Scientist: The target is a DUF1488 family protein from Pseudomonadota, and the binder is a nanobody, numbered sequentially rather than by an antibody scheme.

The target sequence is: MDNYQLVTSPLCRFVTTGGRTVRLEIYRGPDTDWTLEAVDEFNNSTVWDDLFATDQAALDEALRTIRDEGIDSLIGPPSGVHNGSAA

The starting nanobody is: QVQLVESGGGVVQPGRSLRLSCAASGFTDSTIYMGWYRQAPGKQRELVARIYIVDGATNYADSVKGRFTISRDNSKNTMYLQMNSLKPEDTAVYYCAALERPSPSRGRIHWGQGTQVTVSS

Here is the predicted structure of the unmutated complex.
Amino acid sequence: MDNYQLVTSPLCRFVTTGGRTVRLEIYRGPDTDWTLEAVDEFNNSTVWDDLFATDQAALDEALRTIRDEGIDSLIGPPSGVHNGSAA
Amino acid sequence: QVQLVESGGGVVQPGRSLRLSCAASGFTDSTIYMGWYRQAPGKQRELVARIYIVDGATNYADSVKGRFTISRDNSKNTMYLQMNSLKPEDTAVYYCAALERPSPSRGRIHWGQGTQVTVSS
């Protein structure tokens, strides 16, 4: 029995706007509130400090962040994942 | 441009040791900590150990305390994870990571490519 297996929300999704895409990951432990994470195309992860009482609240916050701050606020720099421009 | 390059992974028997290395470059004053995460099949990536840049403080996951030691060689911008008394449940891809804070409410983690550690009899 994997007691540490995370519960993944069905609300996880890709969000694309302005030619940029992030993958929203919404998950929790068995006894925890929901974590919100956004993963960009360069494999940088942005994780909100606050937990959310519901997975819908997490999704709403992600969408509000994208609307109010722009999707670029969730996009980090290119990394050394061999994309030809890192270093 | 941030670069993190891991090395030192491999296949070992239970009870043995491995030392992972992470060569790091391109960091700025905004980096809060560096660390090691791991991801086993079907599981989310979890923090294993971290070391804070400002003061060298360390934190460990409960599952590795007493067995793993994180350290950093400031002169070479290299971070290490010494993994002793390895167990099958330590089997995972291990990622070097660096955290910065792009806002007061969010952290951002830069990931390396990962190095496979397999502990099997």

Where does it sit?

Colleague: Its CDR3 loop runs along a target strand, making backbone hydrogen bonds with the target's Ser45, Val47 and neighbouring Asp49. Every structure and outcome here is computed, not measured.

Scientist: In the first round, how does changing the binder's glycine 107 to proline and arginine 108 to leucine affect affinity?

Colleague: It is predicted to lower it. Gly107 bonds to the backbone of target Val47, while Arg108 hydrogen-bonds to target Thr46 and Ser73. The variant has no reliable pose. Proline lacks a backbone NH and may disrupt strand pairing, but the two changes cannot be separated.

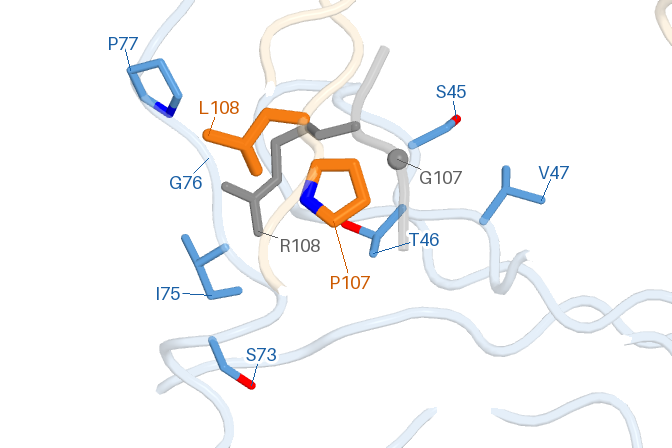
Glycine 107 to proline and arginine 108 to leucine, overlaid on the earlier pose near target Thr46 and Val47, with old side chains gray, new ones orange and target residues blue. Throughout, dashed lines are the polar contacts of just the one model drawn; the discussion ignores those that don't recur across predictions.

Scientist: Is serine 105 to threonine with arginine 108 to methionine expected to enhance or reduce affinity?

Colleague: Expected to enhance it, and this becomes the running best. Thr105 keeps the backbone bond to target Asp49. Met108 gives up arginine's hydrogen bonds, still rests against target Asn44 and Gly76, and adds Leu74. A flexible, nonpolar chain may suit that patch, though threonine could contribute.

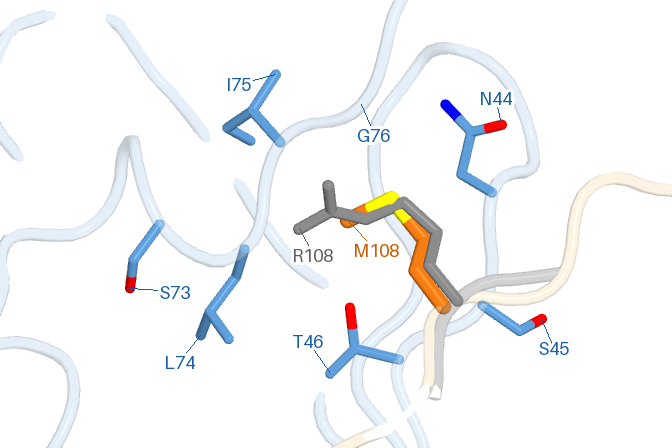
Arginine 108 to methionine, near target Asn44, Leu74 and Gly76.

Scientist: Should methionine 108 to asparagine be considered a downgrade from the running best?

Colleague: Yes, a large predicted downgrade, with no dependable placement on the target. Short, polar asparagine probably cannot replace methionine's contact with target Leu74.

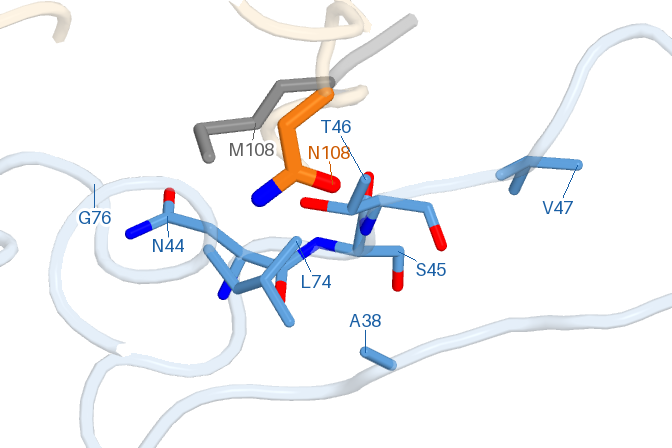
Methionine 108 to asparagine, overlaid on the earlier pose near target Asn44, Leu74 and Gly76.

Scientist: If we change arginine 101 to glutamate and isoleucine 109 to leucine, should the binder improve?

Colleague: No, expect a steep decline. Arg101 forms a salt bridge with target Asp49, and Ile109 pairs with the backbone of target Ser45. The variant's pose is uncertain. Glutamate might repel Asp49, but leucine's share is unknown.

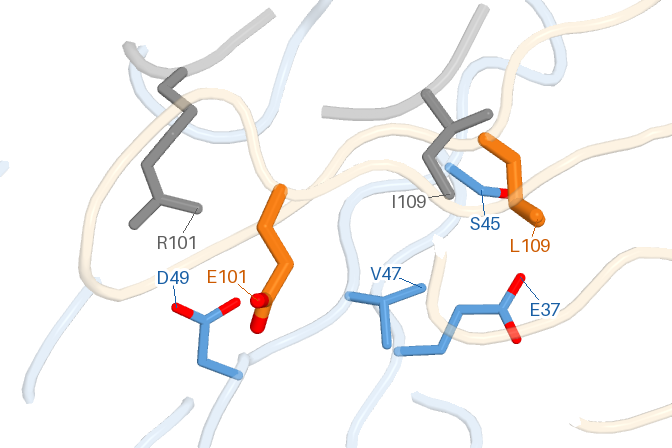
Arginine 101 to glutamate and isoleucine 109 to leucine, near target Ser45, Val47 and Asp49.

Scientist: Does methionine 108 to serine with isoleucine 109 to leucine leave binding unchanged?

Colleague: No, predicted binding falls sharply, and no convincing complex emerges. Serine is probably too small to cover target Asn44, Leu74 and Gly76 as methionine does, although leucine again is not tested alone.

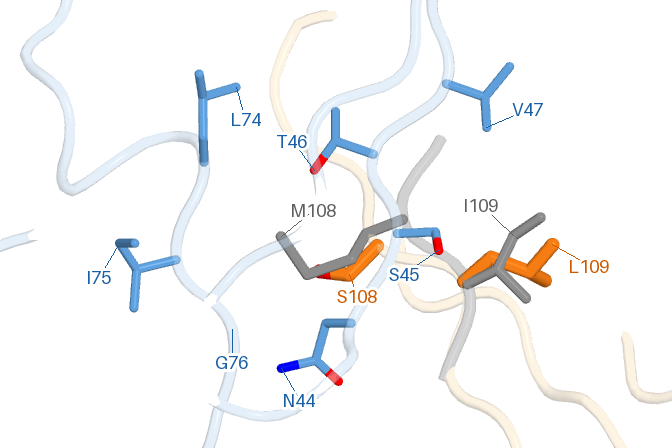
Methionine 108 to serine and isoleucine 109 to leucine, overlaid on the earlier pose near target Ser45 and Leu74.

Scientist: If the binder carried arginine 101 to leucine, would binding get stronger?

Colleague: No, it is predicted to weaken greatly, leaving the pose in doubt. Leucine cannot form the salt bridge to target Asp49, which suggests that losing arginine is costly even without adding a repelling charge.

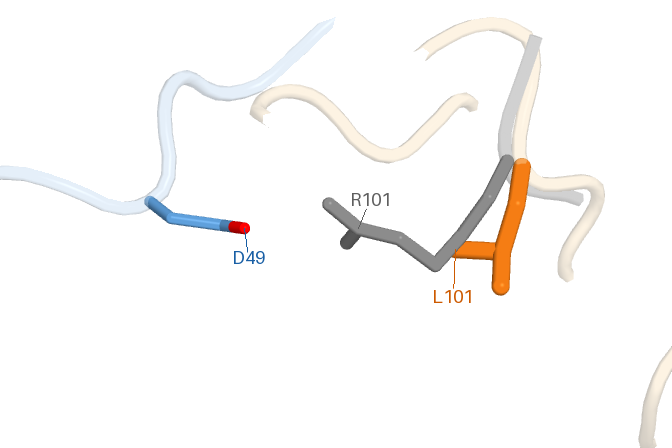
Arginine 101 to leucine, near target Asp49.

Scientist: How does arginine 106 to histidine with isoleucine 109 to threonine affect affinity?

Colleague: Predicted affinity drops a long way. Arg106 lies against target Thr46 and Trp48 and forms a salt bridge with Glu69, despite the target's positive Arg64 nearby. The variant cannot be placed reliably. Shorter, mostly neutral histidine may lose that bridge, and threonine may also matter.

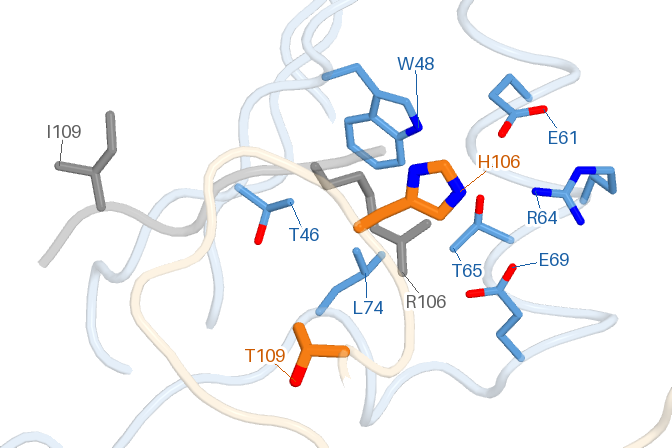
Arginine 106 to histidine and isoleucine 109 to threonine, with target Trp48, Arg64 and Glu69.

Scientist: Is threonine 105 to valine expected to be enhancing or reducing?

Colleague: Expected to be neither, so threonine stays. The bond to target Asp49 uses the backbone and survives, suggesting that the hydroxyl is dispensable. The binder's Trp111 gains contact with target Ser45, without evident benefit.

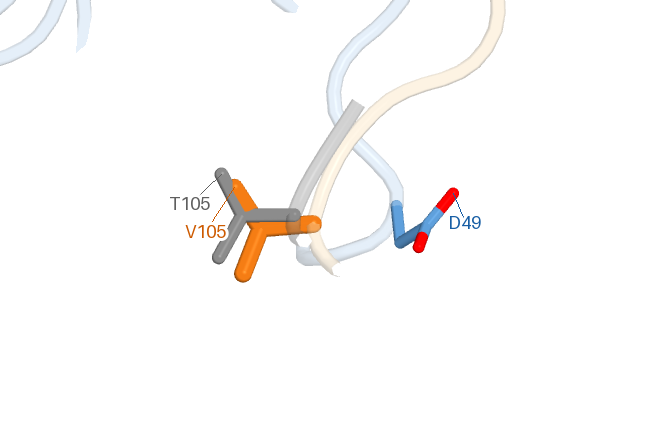
Threonine 105 to valine, near target Asp49.

Scientist: Would arginine 106 to proline with glycine 107 to isoleucine count as a downgrade?

Colleague: Yes, a severe one in the prediction, with no trustworthy pose. Proline cannot replace arginine's bridge to target Glu69, and might distort the adjacent backbone pairing with target Val47. This round does not isolate either change.

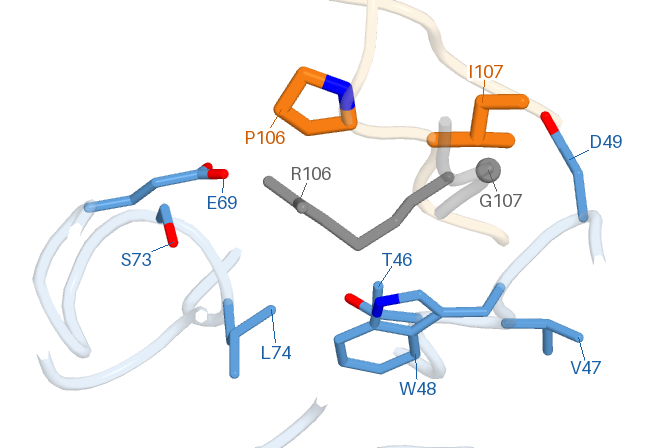
Arginine 106 to proline and glycine 107 to isoleucine, overlaid on the earlier pose near target Val47, Trp48 and Glu69.

Scientist: With glycine 107 to isoleucine alone, should we expect improvement?

Colleague: Yes, improvement is expected, and it joins the running best. Ile107 keeps the backbone bond to target Val47 and adds side-chain contact with it. Its branched shape also favors strand geometry, which may help. That points to proline as the trouble in the previous round.

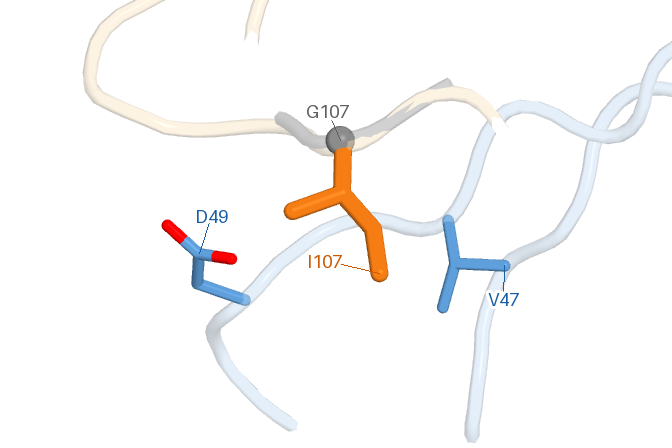
Glycine 107 to isoleucine, near target Val47 and Asp49.

Scientist: Does isoleucine 109 to phenylalanine leave binding unchanged?

Colleague: No, modelled binding goes down. Phe109 retains the backbone bond to target Ser45 and even adds contact with Val47, so the contacts do not explain the decline.

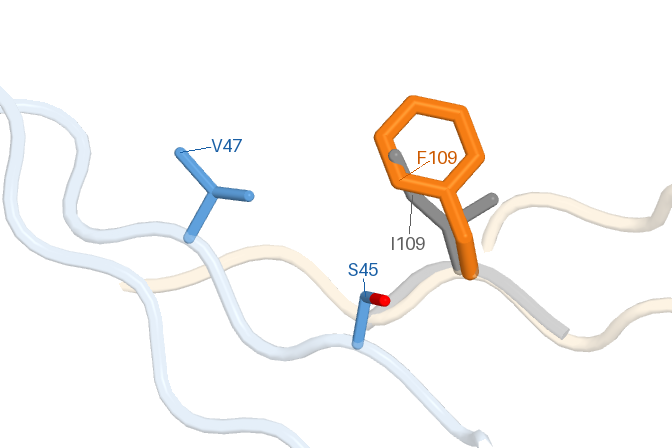
Isoleucine 109 to phenylalanine, near target Ser45 and Val47.

Scientist: Would arginine 101 to lysine with arginine 106 to glutamate strengthen binding?

Colleague: No, it is predicted to become much weaker, with an unresolved pose. Lysine could in principle still pair with target Asp49, whereas glutamate puts negative charge where arginine meets target Glu69. Repulsion is plausible, but lysine is not cleared.

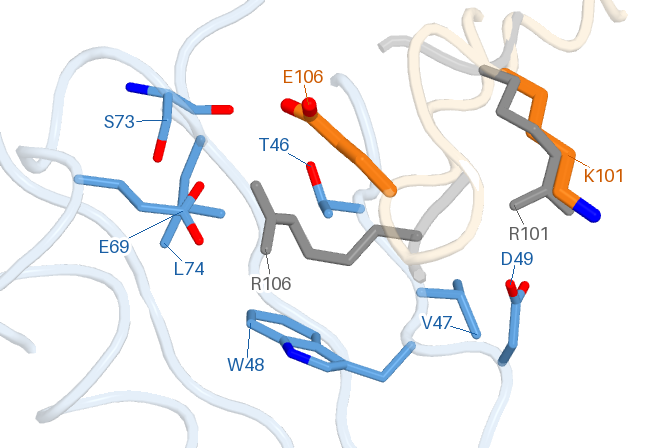
Arginine 101 to lysine and arginine 106 to glutamate, overlaid on the earlier pose near target Asp49 and Glu69.

Scientist: What do methionine 34 to valine and tyrosine 52 to aspartate do to affinity?

Colleague: They are predicted to raise it, and both enter the running best. These positions, in CDR1 and CDR2 respectively, make no lasting target contact before or after. Elsewhere, the binder's Trp111 gains packing against target Ser45, while Ile107 loses its packing against target Val47. The benefit may be indirect; the contacts leave it unexplained.

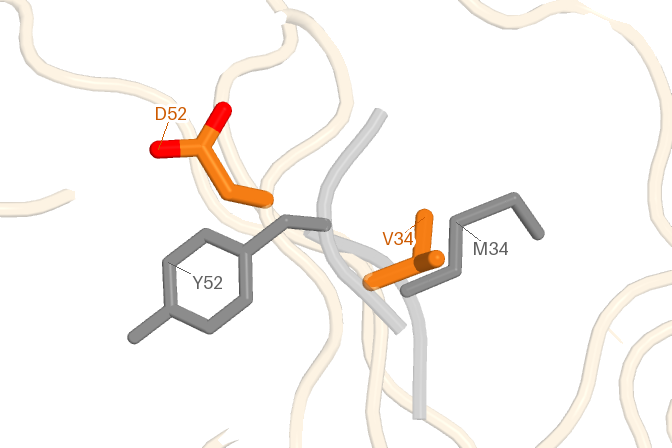
Methionine 34 to valine and tyrosine 52 to aspartate, with no target residue near enough to draw.

Scientist: Should arginine 101 to glutamine with arginine 106 to glutamine enhance or reduce affinity?

Colleague: Expect a large reduction. Gln101 only grazes target Asp49, and Gln106 stays against target Thr46 and Trp48 without bridging to Glu69. Both salt bridges are gone, suggesting that polarity is no substitute for charge.

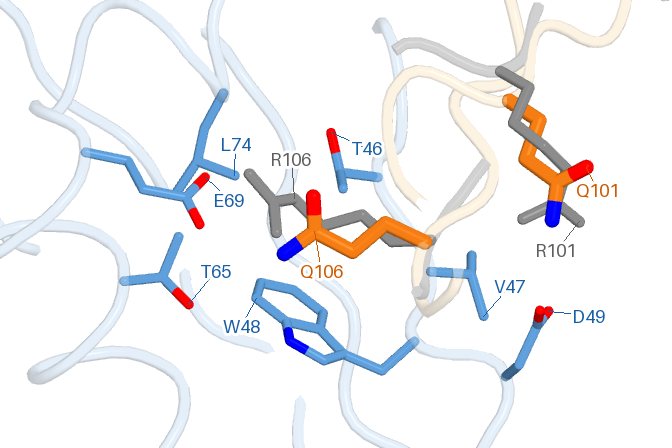
Arginines 101 and 106 to glutamine, near target Trp48, Asp49 and Glu69.

Scientist: Is arginine 106 to tyrosine with isoleucine 109 to valine a downgrade?

Colleague: Yes, a predicted downgrade. Tyr106 keeps contact with target Thr46 and Trp48 and adds Thr65 and Leu74, but its link to Glu69 becomes a hydrogen bond. Val109 keeps the backbone bond to target Ser45. Extra packing may not repay the lost charge, though valine could also cost something.

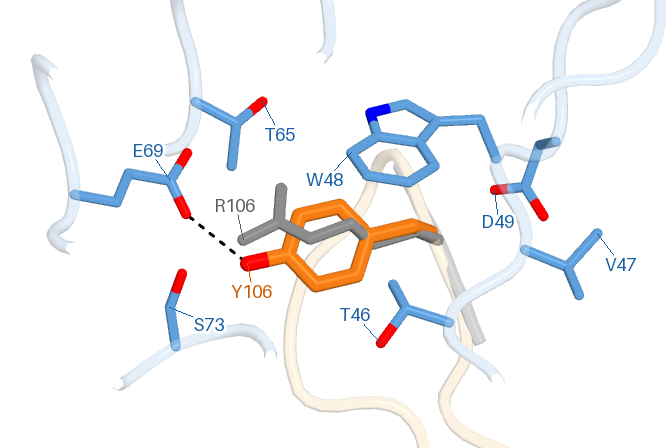
Arginine 106 to tyrosine, near target Trp48, Thr65 and Glu69.

Scientist: If we change isoleucine 109 to proline, should the binder improve?

Colleague: No, expect a large decline. Pro109 touches target Ser45 but loses the backbone bond, presumably because it has no NH to donate. The binder shifts: its Met108 loses target Asn44 and Leu74, and its Gln3 loses target Gly80.

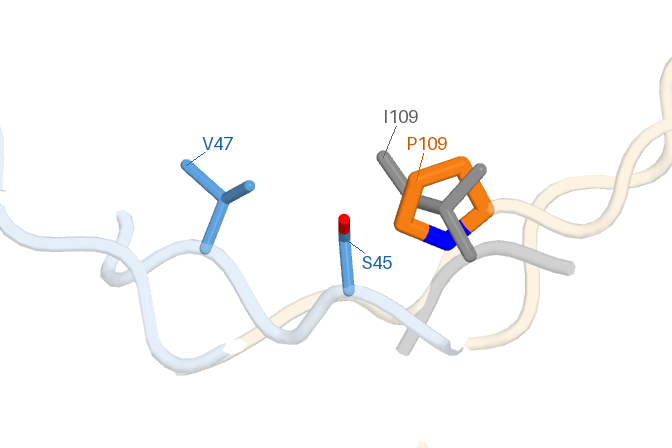
Isoleucine 109 to proline, near target Ser45 and Val47.

Scientist: Does binding stay the same with arginine 106 to asparagine?

Colleague: No, computed binding falls steeply. Asn106 still lies against target Thr46 and Trp48, but the Glu69 salt bridge disappears. As a lone change, it is the clearest sign that this position needs reach and positive charge.

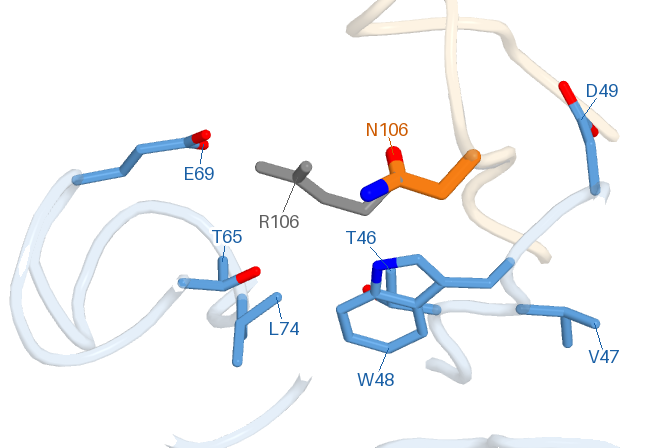
Arginine 106 to asparagine, near target Thr46, Trp48 and Glu69.

Scientist: With arginine 106 to lysine and methionine 108 to glutamine, would binding get stronger?

Colleague: No, it is predicted to weaken. Lys106 preserves arginine's packing and the bridge to target Glu69, and adds target Leu74. Gln108 trades methionine's packing for a hydrogen bond to target Thr46, and the binder's Trp111 loses packing against target Ser45. Lost packing may be responsible, but lysine's effect is not isolated.

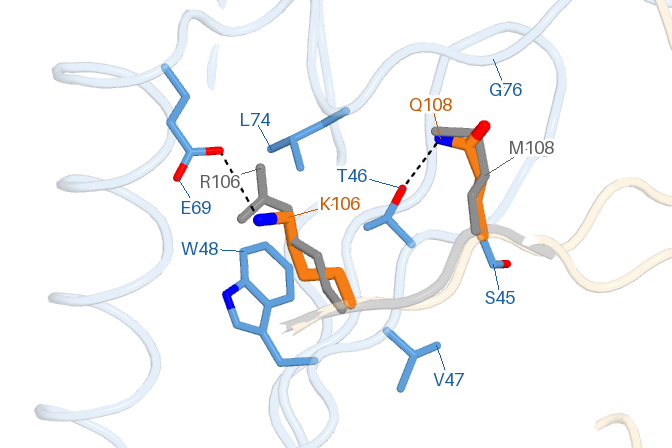
Arginine 106 to lysine and methionine 108 to glutamine, near target Thr46, Glu69 and Leu74.

Scientist: Which design is best overall?

Colleague: The one carrying methionine 34 to valine, tyrosine 52 to aspartate, serine 105 to threonine, glycine 107 to isoleucine and arginine 108 to methionine. It is predicted to be far better than the start, with moderate confidence in its interface.

Its sequence is: QVQLVESGGGVVQPGRSLRLSCAASGFTDSTIYVGWYRQAPGKQRELVARIDIVDGATNYADSVKGRFTISRDNSKNTMYLQMNSLKPEDTAVYYCAALERPSPTRIMIHWGQGTQVTVSS

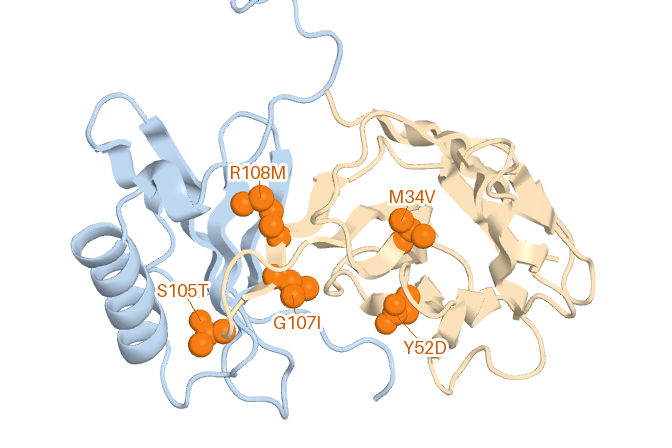
The whole final complex, with the target pale blue, the binder pale orange and side chains that differ from the start as orange spheres.

Scientist: What does this target want from a binder?

Colleague: The predictions favor a CDR3 that pairs with the target's backbone, joining binder positions 105, 107 and 109 to target Asp49, Val47 and Ser45. Threonine and valine serve about equally at 105, while isoleucine is preferred over glycine at 107 and over phenylalanine at 109. The binder's His110 and Trp111 add hydrogen bonds to target Asn44 and Ser45, though neither is varied.

They also favor arginines at 101 and 106, facing target Asp49 and Glu69, and a long, nonpolar methionine at 108 against target Asn44, Leu74 and Gly76. The binder's Val34 and Asp52 are favored as a pair, for unclear reasons. The designs predicted to fare worst remove or reverse either positive charge, put a short polar residue at 108, or interrupt the paired stretch with proline.